Nanobody variants against a DUF2241 domain-containing protein

The surface that this nanobody covers on its target, a DUF2241 domain-containing protein, is made of helical segments and the loops beside them. The helices present an alanine and a pair of leucines, with a glutamate, a lysine and a threonine nearby. All structures and outcomes here come from computation, and none from measurement.

Target sequence: MSGVTDLQTLLATLEPKLLQGEFVFAAAPPDSMEACILLKPLGVFAEAEGLTVILPTDVGAKTGWPLSSPCRCISMTVHSSLEAVGLTAAMAGALAAQGISANVIAGYYHDHIFVPAKDAERAIATLRALAQDAAATR

Starting nanobody, numbered sequentially along the chain: QLQLVESGGGLVQAGGSMRLSCAASGFSDNYLIGWHRQAPGKQRELVAKILIDATVYDDSVKGRFTISRDNTKNTVYLQMNSLKVEDTAVYYCAARDASREGAADYWGQGTQVTVSS

Modelled complex:
Amino acid sequence: MSGVTDLQTLLATLEPKLLQGEFVFAAAPPDSMEACILLKPLGVFAEAEGLTVILPTDVGAKTGWPLSSPCRCISMTVHSSLEAVGLTAAMAGALAAQGISANVIAGYYHDHIFVPAKDAERAIATLRALAQDAAATR
Amino acid sequence: QLQLVESGGGLVQAGGSMRLSCAASGFSDNYLIGWHRQAPGKQRELVAKILIDATVYDDSVKGRFTISRDNTKNTVYLQMNSLKVEDTAVYYCAARDASREGAADYWGQGTQVTVSS
Repeated sequence: MSGVTDLQTLLATLEPKLLQGEFVFAAAPPDSMEACILLKPLGVFAEAEGLTVILPTDVGAKTGWPLSSPCRCISMTVHSSLEAVGLTAAMAGALAAQGISANVIAGYYHDHIFVPAKDAERAIATLRALAQDAAATR
Repeated sequence: QLQLVESGGGLVQAGGSMRLSCAASGFSDNYLIGWHRQAPGKQRELVAKILIDATVYDDSVKGRFTISRDNTKNTVYLQMNSLKVEDTAVYYCAARDASREGAADYWGQGTQVTVSS
């Protein structure tokens, strides 16, 4: 799938699913990749200051690393669109219009969005509305 | 001061079992703690390691060895079952603070395990 016309199809076929559990983004030391991988994280991203690690809240609390506020994860159950133009912008834009902070990760298989735990229900409702609106604009 | 003290080694017949202990008082959950071993004429190699509840094993010991941690006793254990002559080595406990950049490794003095045929 490519180009702008494919965006409406991708949006119309979104199937947001609120995953079970709570997560935090932890700030691990730069030389701690072995420790991070051992903890079976949802993700690790290397930055100049250290490693960003996504962990269940209870695991993150035991690390002694600085933590974000708790987040929930919304996965799009249809395939990821790593090469799609505009999909991330549309999802993040819809959430921003509702005042919801979002961290969007385009995985190989699925897109995932982390939102503050307090906003999780509003966030999934917003994404479902985005999909419904896209389906209606045929 | 933080110290690691191994105990529980000795002589055991092949097929037998043995439990090693590493007294790790002062080492919190955020320390990566592991067992390494060194056979005569060989390099020291990882056997098993634990961080919080996560464990990793060398392929040669999977299914036979179990690492565990009892925080109420500040002790890390290595349960060794179905011992083979090839498991004969000096076993070392090691720890590293996973919460700090550039943390130094701590090593115990080692305990001898000898498996006889």

In the starting model, the binder's CDR2 places Leu51 against target Ala35, Leu38 and Leu39, Ile52 against target Leu39, Lys62 and Thr63, and Ala54 against target Leu39. Leu32 in CDR1 meets target Leu38. In CDR3, Arg96 forms a salt bridge with target Glu34, and Ala98 rests on target Ala35. Every swap is made in the binder, and each mutant is compared with the parent, the best design up to that point.

The first mutant combines Lys49 to Arg in CDR2 with Gly102 to Arg in CDR3, and predicted binding is weaker. In the parent, Lys49 only grazes target Glu34 and Leu38, and Gly102 has no lasting contact. The mutant cannot be placed reliably on the target. Both swaps add bulk and one removes a flexible glycine, but their effects cannot be separated.

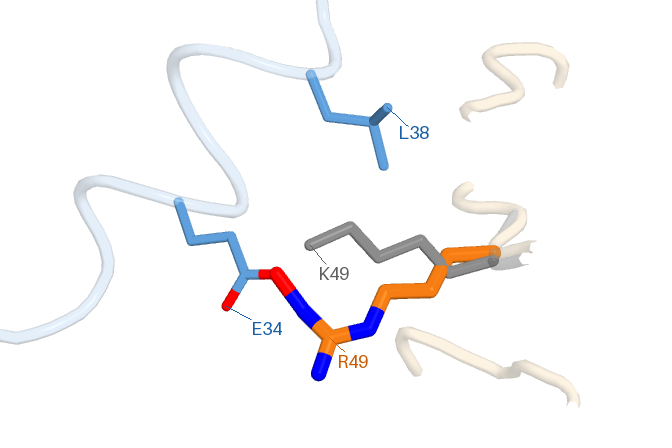
Lys49 to Arg beside target Glu34 and Leu38, with the old side chain in gray, the new one in orange and target residues in blue. Each close-up shows one of several predicted models, with close polar atoms joined by dashes; a bond that most other predictions lack is treated as absent in the text.

With Val56 to Leu in CDR2, predicted binding is much stronger. Valine hardly reaches target Leu38, whereas the longer leucine packs against it, plausibly covering more of that nonpolar side chain. Elsewhere, binder Ser99 gains contact with target Gly64 and binder Leu32 leaves target Leu38, so the benefit may not be purely local. This mutant becomes the parent.

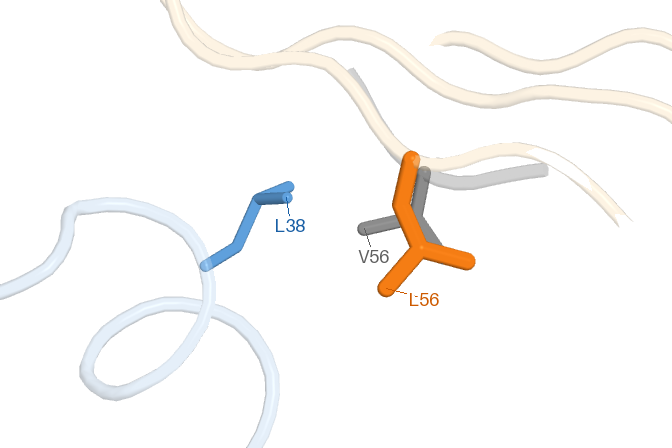
Val56 to Leu, shown with target Leu38.

Ile50 to Trp, also in CDR2, is predicted to be very damaging. The isoleucine has only marginal contact with target Leu38, and the tryptophan mutant has no dependable bound model. The large indole may disturb the shape of the loop that presents the neighbouring contact residues.

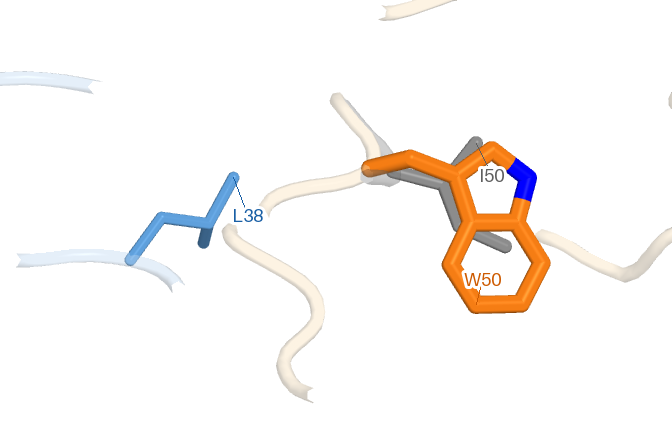
Ile50 to Trp, laid onto the parent's pose near target Leu38.

Swapping Lys49 to Asp makes predicted binding much weaker. In the current parent, this lysine forms a salt bridge with target Glu34. The mutant's placement is uncertain, but aspartate would remove that pairing and bring a negative charge toward the glutamate. Positive charge alone may not be enough, since the earlier arginine mutant also lost ground, although it carried a second swap.

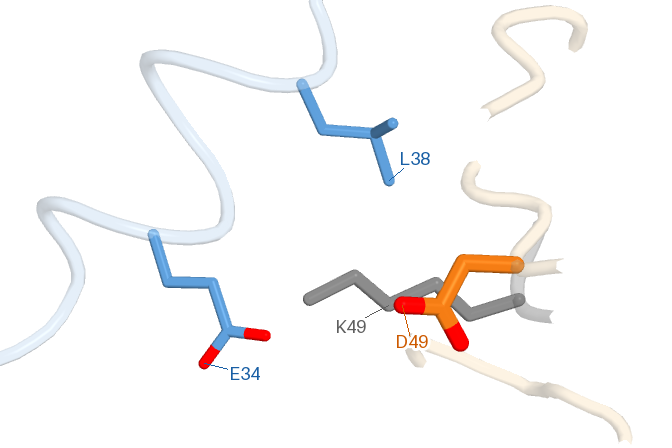
Lys49 to Asp, with target Glu34 and Leu38.

Ala54 to Leu in CDR2 is predicted to be severely damaging. The parent's alanine sits against target Leu38 and Leu39, and no convincing complex emerges with leucine. Although the surroundings are hydrophobic, there may be room for little more than a methyl group.

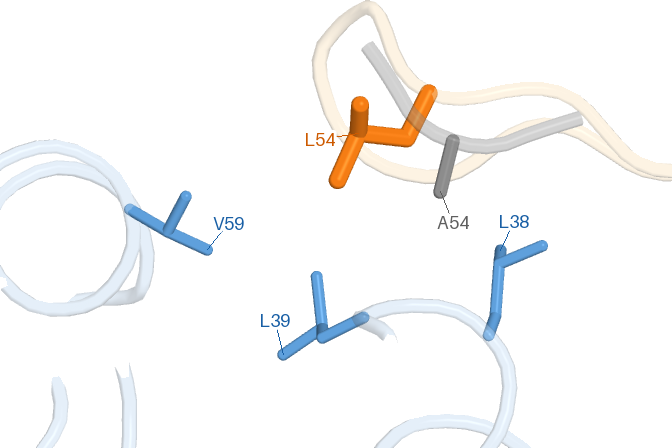
Ala54 to Leu, with target Leu38, Leu39 and Val59.

For Ala54 to Gly together with Ser99 to Ala in CDR3, predicted binding is much weaker. Glycine removes the methyl that meets target Leu38 and Leu39, while alanine removes the hydroxyl from a residue lying against target Gly64. The mutant has no well-defined binding position, and this pair alone cannot show which loss matters.

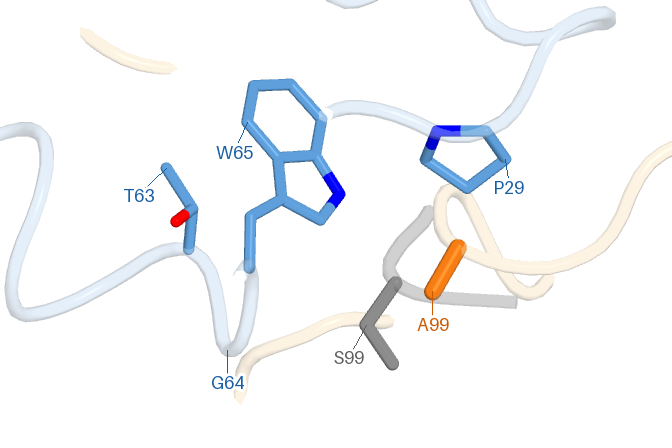
Ser99 to Ala, laid onto the parent's pose with target Pro29, Thr63, Gly64 and Trp65.

Leu51 to Trp in CDR2 is predicted to be damaging. Like leucine, tryptophan contacts target Ala35 and Leu39, but it gives up target Leu38 and reaches toward Thr63 and Trp65. Meanwhile, binder Asn30 loses its packing against target Thr63 and its hydrogen bond to that residue's backbone, and binder Ala98 loses its backbone hydrogen bond to target Trp65. The larger ring seems to gain its reach by displacing the neighbouring loops.

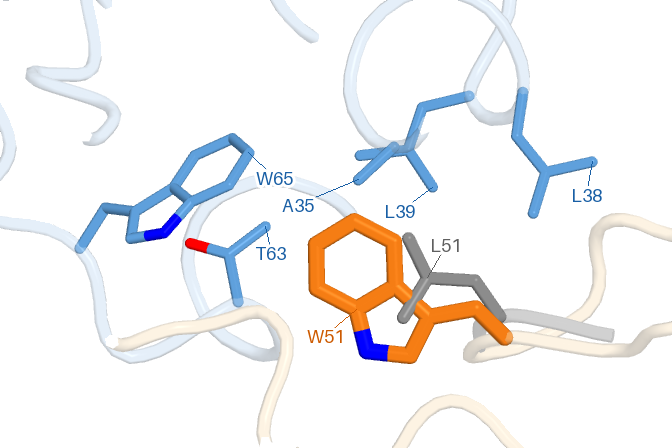
Leu51 to Trp among target Ala35, Leu38, Leu39, Thr63 and Trp65.

Glu101 to His in CDR3 is predicted to be advantageous. Both side chains lie against target Pro30 and Asp31, but histidine also forms a hydrogen bond with the aspartate. Replacing a like charge with a hydrogen-bond donor probably suits this acidic loop. Binder Asp29 also gains contact with target Lys62, while binder Asn30 loses its hydrogen bond to the backbone of target Thr63. His101 joins Leu56 in the parent.

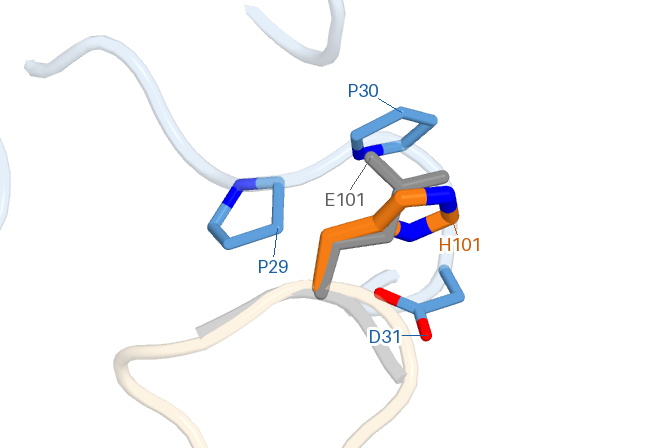
Glu101 to His, with target Pro29, Pro30 and Asp31.

After Ile52 to Thr in CDR2, predicted binding is far weaker. Isoleucine spans target Leu39, Lys62 and Thr63, whereas threonine keeps only Lys62. The smaller, more polar side chain likely leaves nonpolar surface uncovered, and new packing between binder Lys49 and target Glu34 does not make up for it.

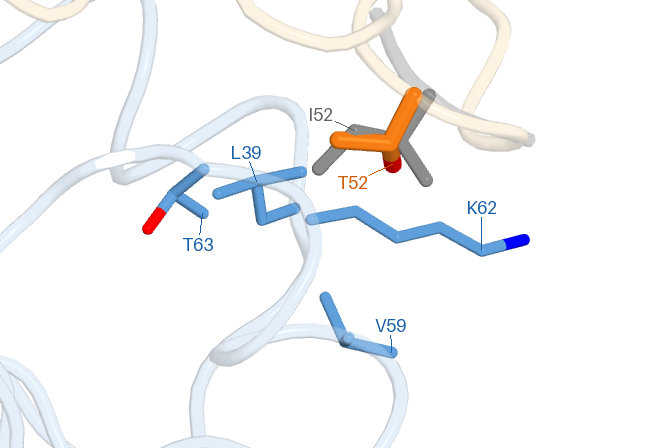
Ile52 to Thr, with target Leu39, Val59, Lys62 and Thr63.

On its own, Ala54 to Gly is predicted to be highly damaging. Without the methyl against target Leu38 and Leu39, the binder finds no reliable placement. Lost packing and a more flexible loop could both contribute. This swap could account for the earlier double mutant's result, leaving the effect of Ser99 to Ala unknown.

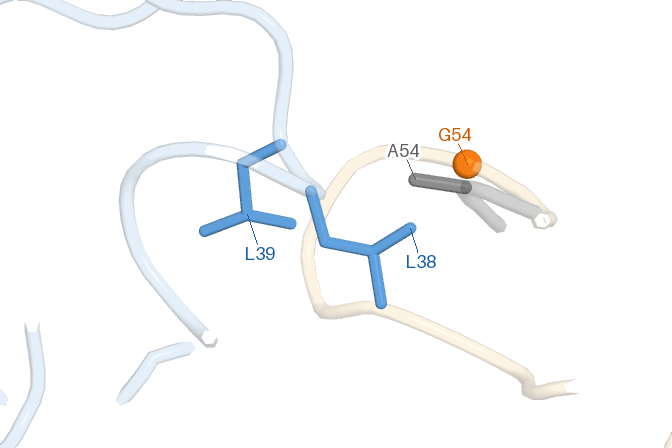
Ala54 to Gly, overlaid on the parent's pose beside target Leu38 and Leu39.

Leu32 to Arg in CDR1 gives much weaker predicted binding. In this parent, the leucine lies against target Glu34. Arginine might seem a natural partner for that glutamate, but there is no trustworthy bound model to show a salt bridge. A long, charged side chain may be hard to fit where binder Lys49 and Arg96 already approach the same acid.

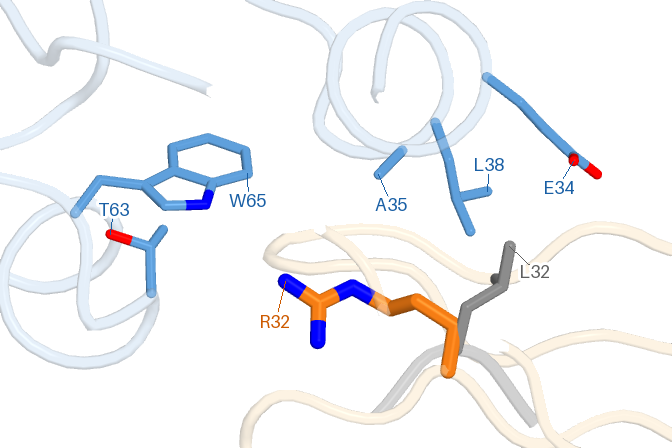
Leu32 to Arg, laid onto the parent's pose with target Glu34, Ala35, Leu38, Thr63 and Trp65.

Arg100 to Lys in CDR3 is predicted to be tolerated, with essentially no change. Either side chain merely brushes target Pro29 and Asp31, and the positive charge is preserved, which fits a peripheral role. The parent keeps arginine.

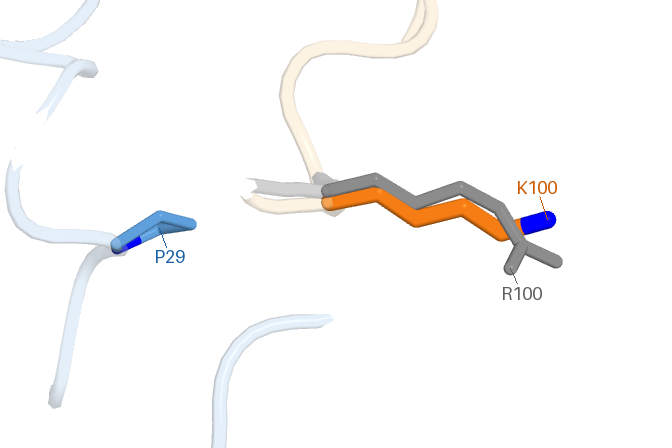
Arg100 to Lys near target Pro29.

When Asn30 to Asp in CDR1 is paired with Leu51 to Ile, predicted binding is much weaker. The parent has Asn30 against target Thr63 and Leu51 across target Ala35, Leu38 and Leu39, while the mutant's docking is unresolved. Aspartate introduces a charge, and isoleucine moves a branch closer to the backbone. Either or both could spoil the fit.

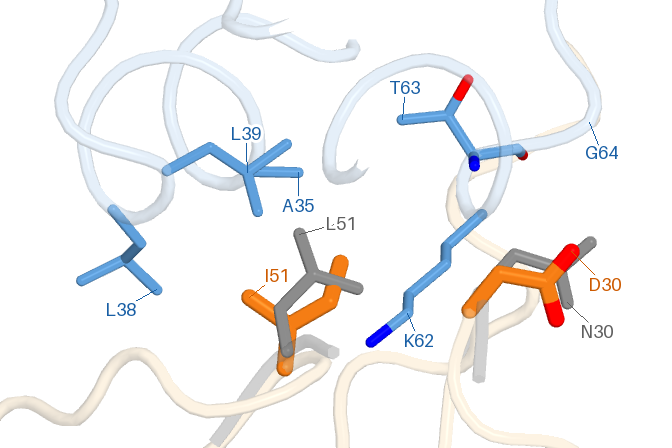
Leu51 to Ile and Asn30 to Asp, with target Ala35, Leu38, Leu39, Lys62, Thr63 and Gly64.

The combination of Ser28 to Ala in CDR1 and Ala98 to Val in CDR3 is predicted to be advantageous. Position 28 has no persistent target contact before or after. Val98 keeps the backbone hydrogen bond to target Trp65 and adds packing against target Ala35, which the alanine lacks in this parent. That nonpolar contact is a plausible explanation, though neither swap is tested alone. Both pass into the parent.

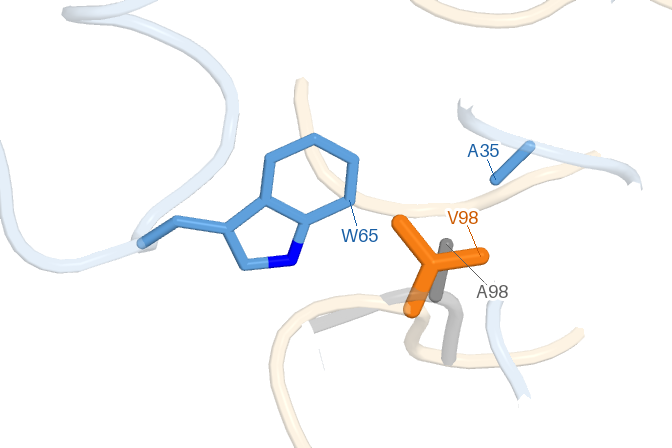
Ala98 to Val, with target Ala35 and Trp65.

With Ala54 to Trp, predicted binding is far weaker. Tryptophan still meets target Leu38 and Leu39 and extends to target Lys40 and Val59, but binder Lys49 loses contact with target Leu38. Taken with the glycine and leucine results, this suggests a close fit for alanine, with larger groups wedging the surfaces apart even when they touch more of the target.

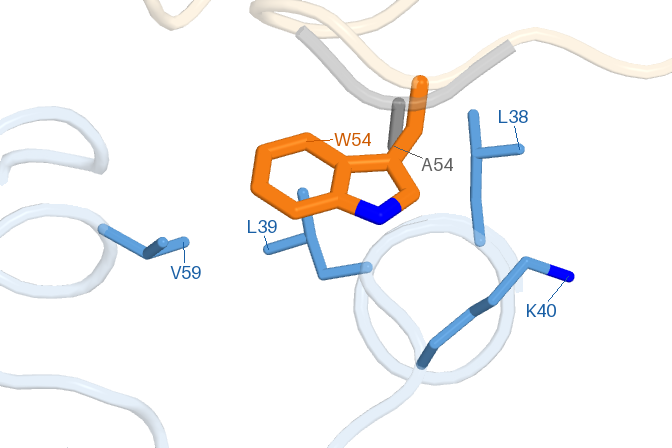
Ala54 to Trp among target Leu38, Leu39, Lys40 and Val59.

Ile50 to Val leaves predicted binding about the same. Both residues only skim target Leu38. The position apparently accepts a slightly smaller branched side chain, although it does not accept tryptophan. Isoleucine stays in the parent.

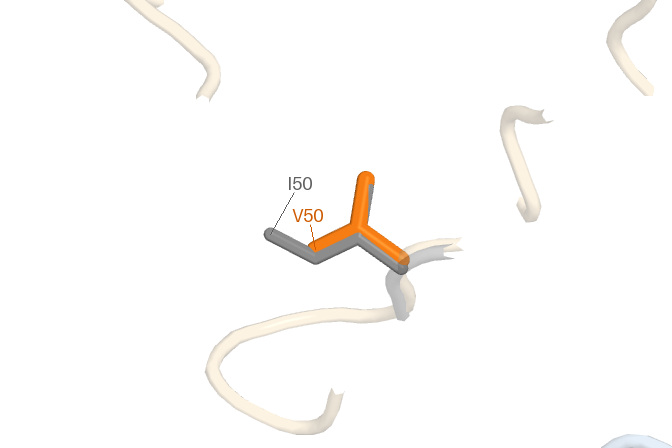
Ile50 to Val, with no target residue close enough to be drawn.

Leu56 to Tyr is predicted to be tolerated, coming out about level with the parent. Tyrosine makes only glancing contact with target Leu38, where leucine packs against it. Valine also made little contact yet fared much worse than leucine, so this packing does not fully explain the position's preferences. The parent retains leucine.

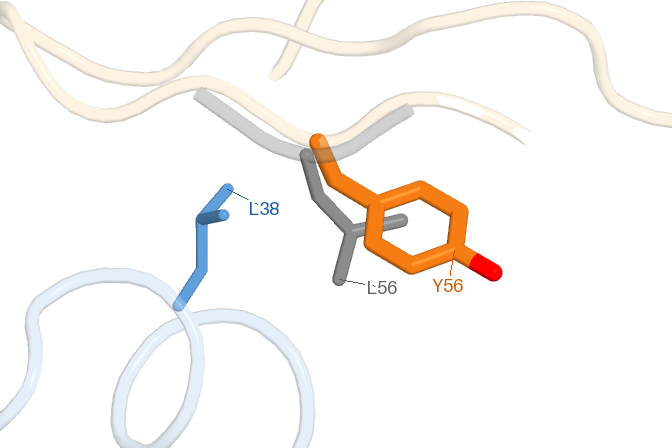
Leu56 to Tyr, shown with target Leu38.

The best design overall carries Ser28 to Ala, Val56 to Leu, Ala98 to Val and Glu101 to His. Its predicted binding is much stronger than that of the start, and its interface is modelled with confidence.

Final sequence: QLQLVESGGGLVQAGGSMRLSCAASGFADNYLIGWHRQAPGKQRELVAKILIDATLYDDSVKGRFTISRDNTKNTVYLQMNSLKVEDTAVYYCAARDVSRHGAADYWGQGTQVTVSS

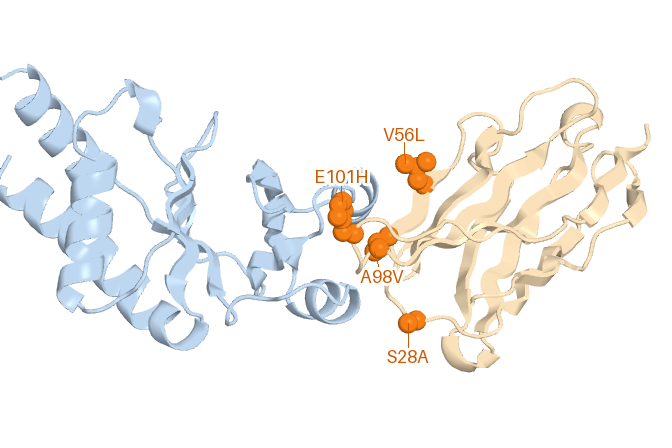
The whole final complex, with the target in pale blue, the binder in pale orange and the side chains that differ from the start as orange spheres.

The predictions favor a binder whose CDR2 covers the target's Ala35, Leu38 and Leu39 patch with closely sized nonpolar side chains: leucine at 51, isoleucine at 52 and alanine at 54. At binder position 56, leucine or tyrosine is preferred to valine. Around this core, the best model pairs binder Lys49 and Arg96 with target Glu34 and sets binder Asp29 and Asn30 against target Lys62 and Thr63. In CDR3, Val98 meets target Ala35 and bonds through its backbone to target Trp65, while His101 and the backbone of Gly102 form hydrogen bonds with target Asp31.

Conservative swaps at binder positions 50 and 100 are predicted to matter little. The predictions argue against acidic residues at 49 or 101, which face the target's own acids, and against arginine at 32, tryptophan at 50 or 51, and a small polar residue at 52. At 54 they favor keeping the methyl of alanine, since both removing it and enlarging it greatly weaken predicted binding.